User: The target is an ester cyclase from Thermaceae: MSEANKTIFRRFVDEVINRGDLGAVDELLAPSYHQHDPLIPGLPGGREGAKQLFALLHAGFPDLSVTLEDLVAEGERVAARSRWRGTHRGEFLGIRPTDQVIDFENLELVRIRQGQILKHWGLSRISSILQHLGSAQPT

The starting nanobody, numbered sequentially, is: QLQLVESGGGLVQAGGSLRLSCTASGSASAMGWFRQGPGKEREFVAVIFFGDGEGYYVDSVKGRFTISRDNAKNTLYLQMNSLKSEDTAVYYCAAFDFGEGLKKYWGKGTRVTVSS

The two are predicted to dock like this:
Amino acid sequence: MSEANKTIFRRFVDEVINRGDLGAVDELLAPSYHQHDPLIPGLPGGREGAKQLFALLHAGFPDLSVTLEDLVAEGERVAARSRWRGTHRGEFLGIRPTDQVIDFENLELVRIRQGQILKHWGLSRISSILQHLGSAQPT
Amino acid sequence: QLQLVESGGGLVQAGGSLRLSCTASGSASAMGWFRQGPGKEREFVAVIFFGDGEGYYVDSVKGRFTISRDNAKNTLYLQMNSLKSEDTAVYYCAAFDFGEGLKKYWGKGTRVTVSS
């Protein structure tokens, strides 16, 4: 059970986040899926919001890559420490490409039942992305 | 067709303050401010997401600018304090709707000139 649940979370990171396979959302997230800590506040909380988030992130950061640094599981719960990297080479939330690098850590917790993710919590805020996406002033 | 009308731009001396306003004709998921300085590309300044009510800023304006809204008036504000000559730009109001995907709306802009 714990190893199977870790495998589900690894598949989500690899297929949805790293490869941008939004079709995998319908396989890996339950119909009742709910995001409790949206990275972009105001996105829908369900599976459609997850698809919108990763579509926006991949459009803005085509090289988006998440590395799982730690992964632990007990019962239905999986907790992960993850490292998020990307280069701002596409438009993101109206912001034209800046070539700035995003590089931040996240701590995440999910609940999994019957091979699907039901709930997600995370600590990262949109400020980890937005605060560095301005033009530098010449010195 | 969401309409955005900015106001409050003008000429101000360095160190001064201005308050920009943007009135929206309907609801949005987030609203923000962008600016385009002379000879520069449009850049992000600040955004407020209505889902959490929090303002987010580019580092160069943090501590000097405050984004806020009056939900009853459907109006977004940018309070700009300690203005510098490099803040000279046309400031654009933007709105974002997260319905069936990202929809973006832009105002016509309001000019801010900071003199030394």

Model: All structures and binding outcomes here are computer predictions, not measurements.

User: The binder's G99, in CDR3, makes a backbone hydrogen bond to the target's Q52. Is the G99T mutant predicted to bind more strongly than the starting design, or more weakly?

Model: More weakly. T99 keeps that bond, though some contacts elsewhere shift. The loop may favor a backbone shape that is easier for glycine than for branched threonine.

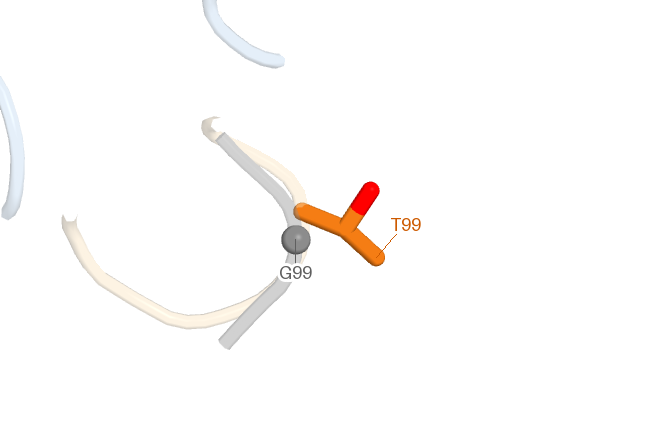
G99T is shown with the old residue gray and the new one orange; target residues, blue in other close-ups, are too distant to appear. The close-ups each come from a single predicted structure, whose polar contacts are dashed; the description keeps to bonds found in a majority of the models.

User: Next door, F98 rests against the target's I40, G42 and L43, and its backbone hydrogen-bonds to Q52. Is F98H worth synthesizing for tighter binding?

Model: No, it is predicted to bind far worse. The mutant has no reliable placement on the target. Histidine is smaller and more polar, probably a poor match for this greasy loop.

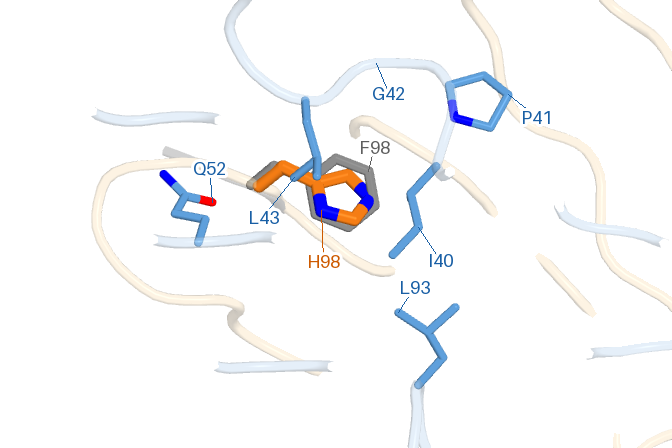
F98H is overlaid on the working design's pose, near target residues I40, G42, L43 and Q52.

User: In CDR2, D52 lies against the target's P41. Would D52Y be expected to hurt binding?

Model: Yes, severely. The bound arrangement becomes too uncertain to read contacts from. A bulky ring may not fit beside P41, or the binder's turn may depend on aspartate.

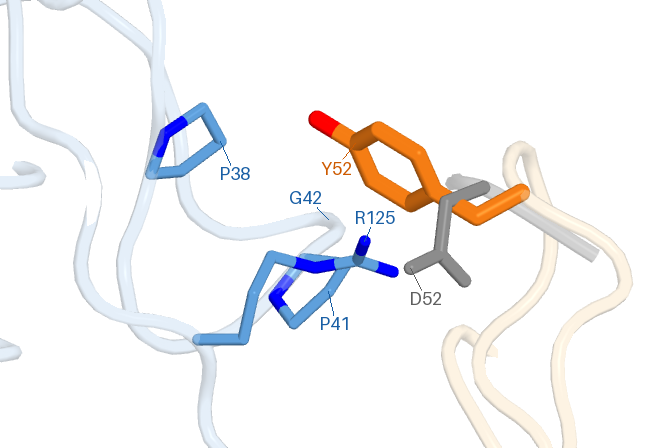
D52Y is overlaid on the working design's pose, beside target residues P38, P41, G42 and R125.

User: Back at the binder's contact with target I40, G42 and L43, is F98W predicted to improve on the working design?

Model: No, it is a large step backward, and no trustworthy complex emerges. Tryptophan is aromatic too, so the trouble may be its greater size and different shape.

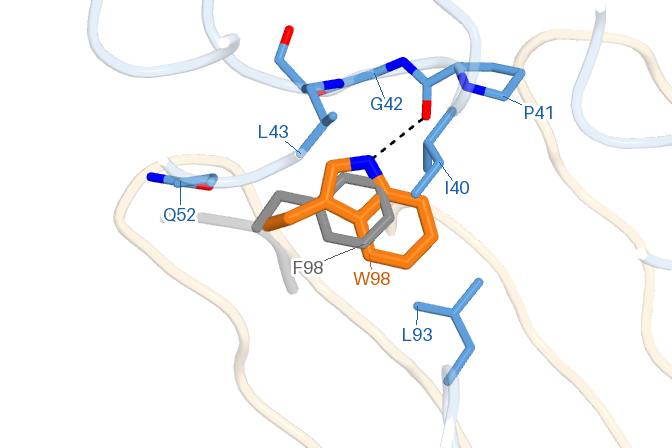
F98W appears with target residues including I40, G42, L43 and L93.

User: K104, late in CDR3, forms a salt bridge with the target's E91. Does K104N make a stronger or a weaker predicted binder?

Model: Neither; it comes out about equal, so the working design keeps K104. N104 hydrogen-bonds to E91 instead. Either that neutral bond compensates, or the charge pair contributes little to begin with.

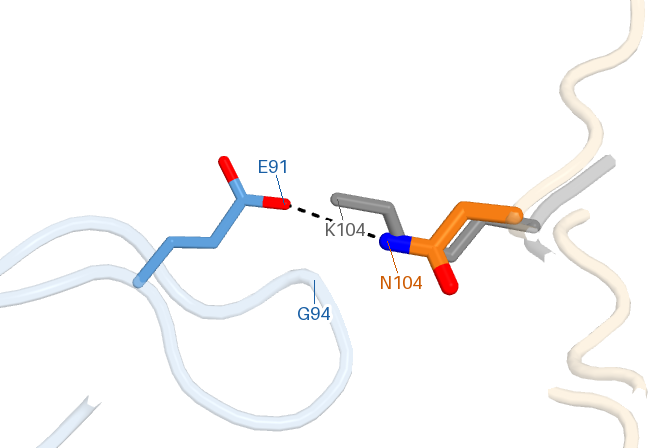
K104N is shown with the target's E91 and G94.

User: F96 in CDR3 sits against the target's L93 and G94. Is F96Y worth making if I want higher affinity?

Model: No, predicted affinity falls. Y96 still touches L93 and adds a hydrogen bond to its backbone, but loses G94. The new bond may not repay the cost of stripping water from the hydroxyl and repositioning the ring.

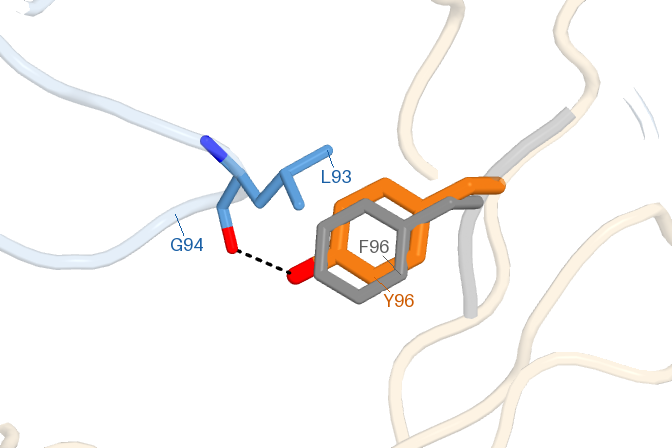
F96Y is drawn beside the target's L93 and G94.

User: F50 in CDR2 has no consistent contact with the target. Would F50V hurt how the binder sticks?

Model: Yes, it is predicted to hurt. V50 makes no lasting contact either, but the neighboring F49 loses target L93 and L130, and the binder's F98 loses its bond to Q52. The F50 ring may brace the binding loops from behind.

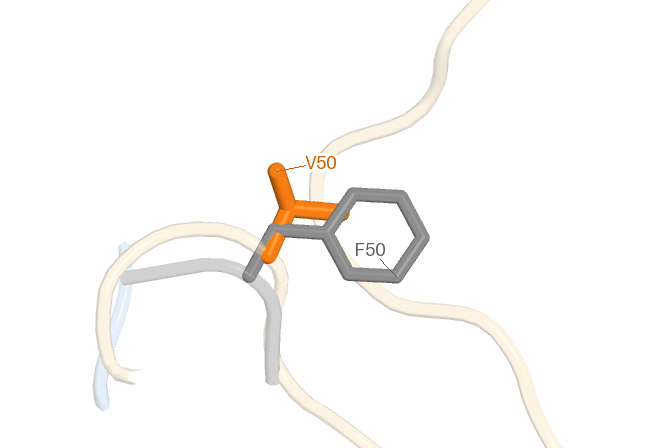
F50V is shown with no target residue near enough to draw.

User: L102 in CDR3 touches both L56 and L93 on the target. Is L102P a predicted improvement?

Model: No, a step backward. P102 keeps L56 but no longer reaches L93. Proline is shorter and constrains the backbone, and either property could spoil the loop's fit.

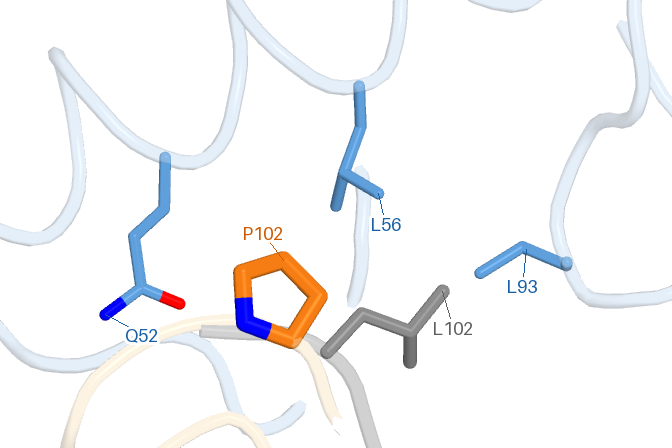
L102P appears with the target's Q52, L56 and L93.

User: G51 in CDR2 only grazes the target's G42. Is G51F expected to be a stronger binder or a weaker one?

Model: Far weaker, with no dependable bound structure. There is probably too little room for a large ring so near the target loop.

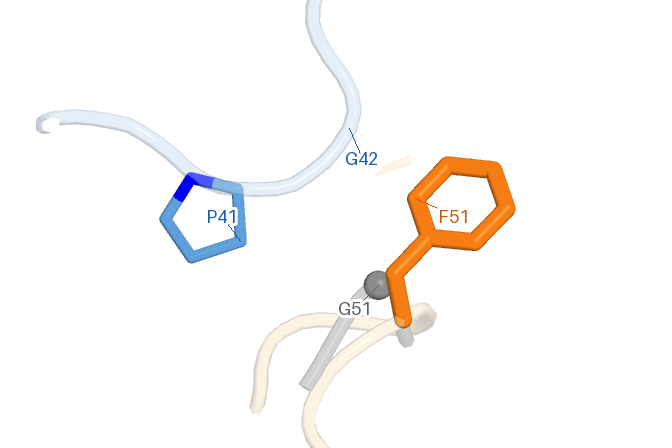
G51F is shown beside the target's P41 and G42.

User: K104T replaces the binder lysine that pairs with target E91. Is that mutant worth synthesizing?

Model: Yes, likely so: predicted binding improves, and K104T joins the working design. T104 has no persistent target contact, so the salt bridge appears dispensable. The contacts don't explain why threonine outdoes lysine and asparagine, though it might suit the local backbone better.

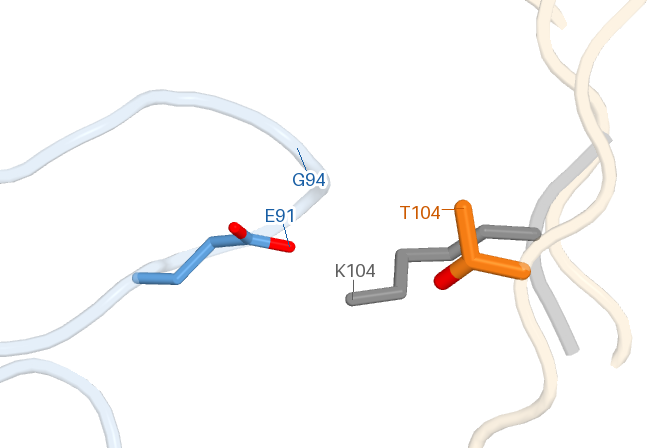
K104T is drawn with the target's E91 and G94.

User: In this working design, F98 touches the target's L93 as well as I40, G42 and L43. Would F98S harm binding?

Model: Yes, the predicted loss is large, and the binder cannot be placed with confidence. Small, polar serine would presumably leave those hydrophobic side chains uncovered.

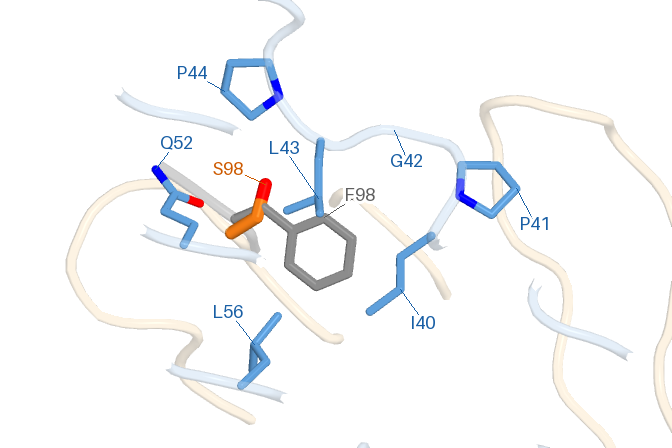
F98S is overlaid on the working design's pose, near target residues I40, G42, L43 and Q52.

User: Is F98T, facing that same patch, predicted to be an improvement on the working design?

Model: No, it is far worse, again without a reliable complex. Threonine's methyl group seems no substitute for a ring. Together with histidine, tryptophan and serine, it suggests that this site needs both the shape and the nonpolar surface of phenylalanine.

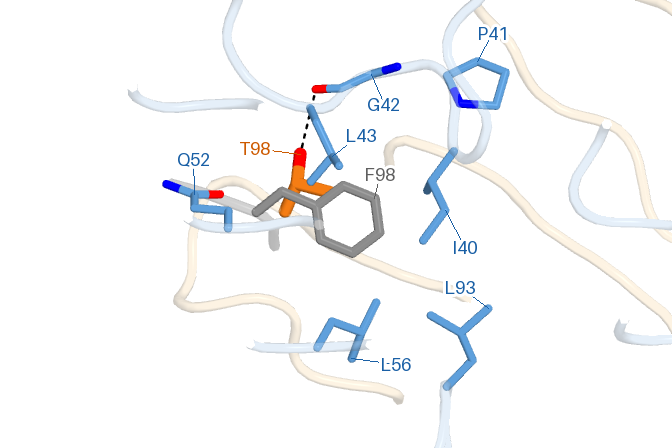
F98T appears with target residues including I40, L43, Q52 and L93.

User: V47, just before CDR2, lightly brushes the target's L130. Which better describes V47I in the predictions, stronger or weaker?

Model: Stronger, so the working design now carries V47I and K104T. I47 nestles against the target's L93, and the binder's R42 gains a salt bridge to target E91. The extra carbon probably fills a little spare space at the hydrophobic interface.

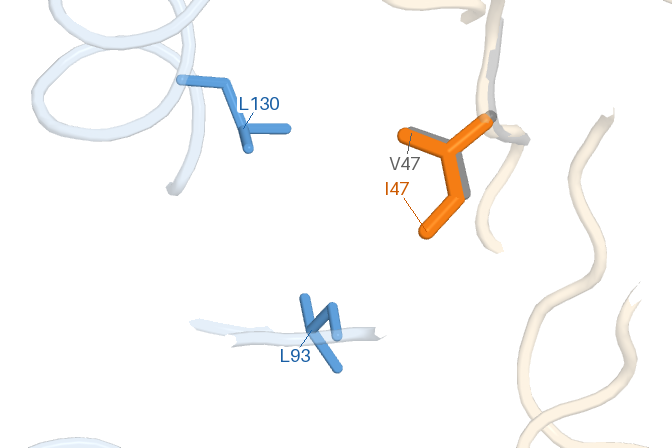
V47I is shown with the target's L93 and L130.

User: The binder's F96 still covers target L93 and G94. Is F96M worth making for a tighter grip?

Model: No, it is expected to bind worse. M96 keeps L93 but loses G94, while the binder's L102 picks up target Q52. Tyrosine also gives up G94, which suggests that a flat, unsubstituted ring lies best along this stretch of backbone.

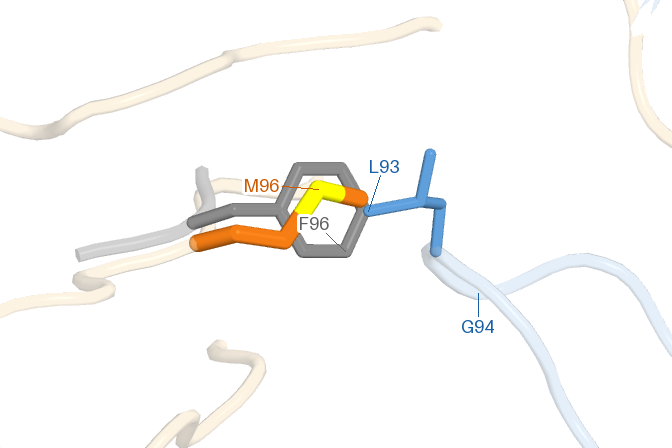
F96M is drawn beside the target's L93 and G94.

User: The binder's G51 now makes glancing contact with target P41 and G42. Would G51A hurt binding?

Model: No, it is actually predicted to help, and the mutation is kept. A51 settles against P41. A methyl group seems to fill a gap too small for phenylalanine, and it may also steady CDR2.

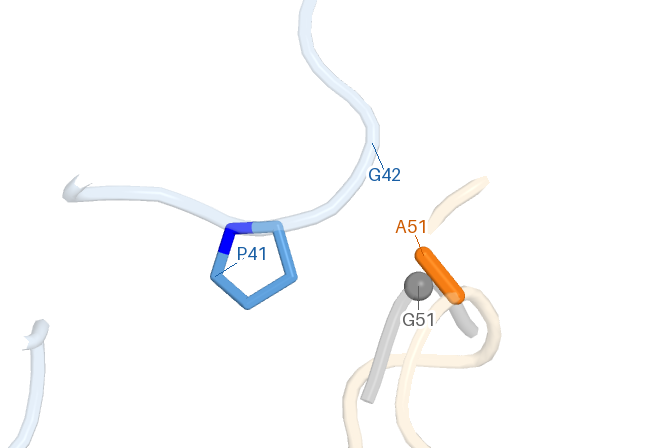
G51A appears next to the target's P41 and G42.

User: Which design comes out best overall?

Model: The one combining V47I, G51A and K104T. It is predicted to bind far better than the start, with a confidently modelled interface.

Its sequence is: QLQLVESGGGLVQAGGSLRLSCTASGSASAMGWFRQGPGKEREFVAIIFFADGEGYYVDSVKGRFTISRDNAKNTLYLQMNSLKSEDTAVYYCAAFDFGEGLKTYWGKGTRVTVSS

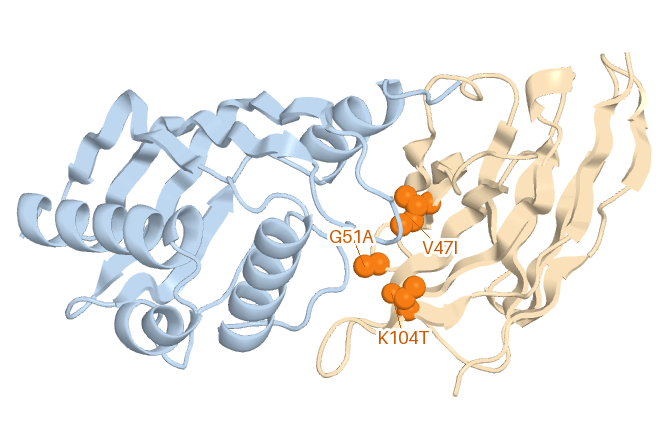
The final complex shows the target in pale blue and the binder in pale orange, with the mutated side chains as orange spheres.

User: What does this target want from a binder?

Model: The predictions favor closely fitted nonpolar side chains against the target's I40 to L43 loop, its L93 to I95 loop and the helix bearing I126 and L130. The binder's F98 spans both loops, and F49 reaches all three surfaces. F34, F44, F96 and W106 line the second loop, while Y56 meets the helix. Nearby, the binder's E41 and R42 form salt bridges with target R96 and E91, respectively. Of these binder positions, only 96 and 98 are tested by mutation.

The favored choices are phenylalanine at 96 and especially 98, a supporting phenylalanine at 50, aspartate at 52, glycine at 99 and leucine at 102. Small nonpolar additions at loose contacts, isoleucine at 47 and alanine at 51, improve predicted binding, as does threonine at 104 despite the lost salt bridge. The predictions argue against bulky rings at 51 or 52, threonine at 99, proline at 102, and giving up the phenylalanines at 50, 96 or 98.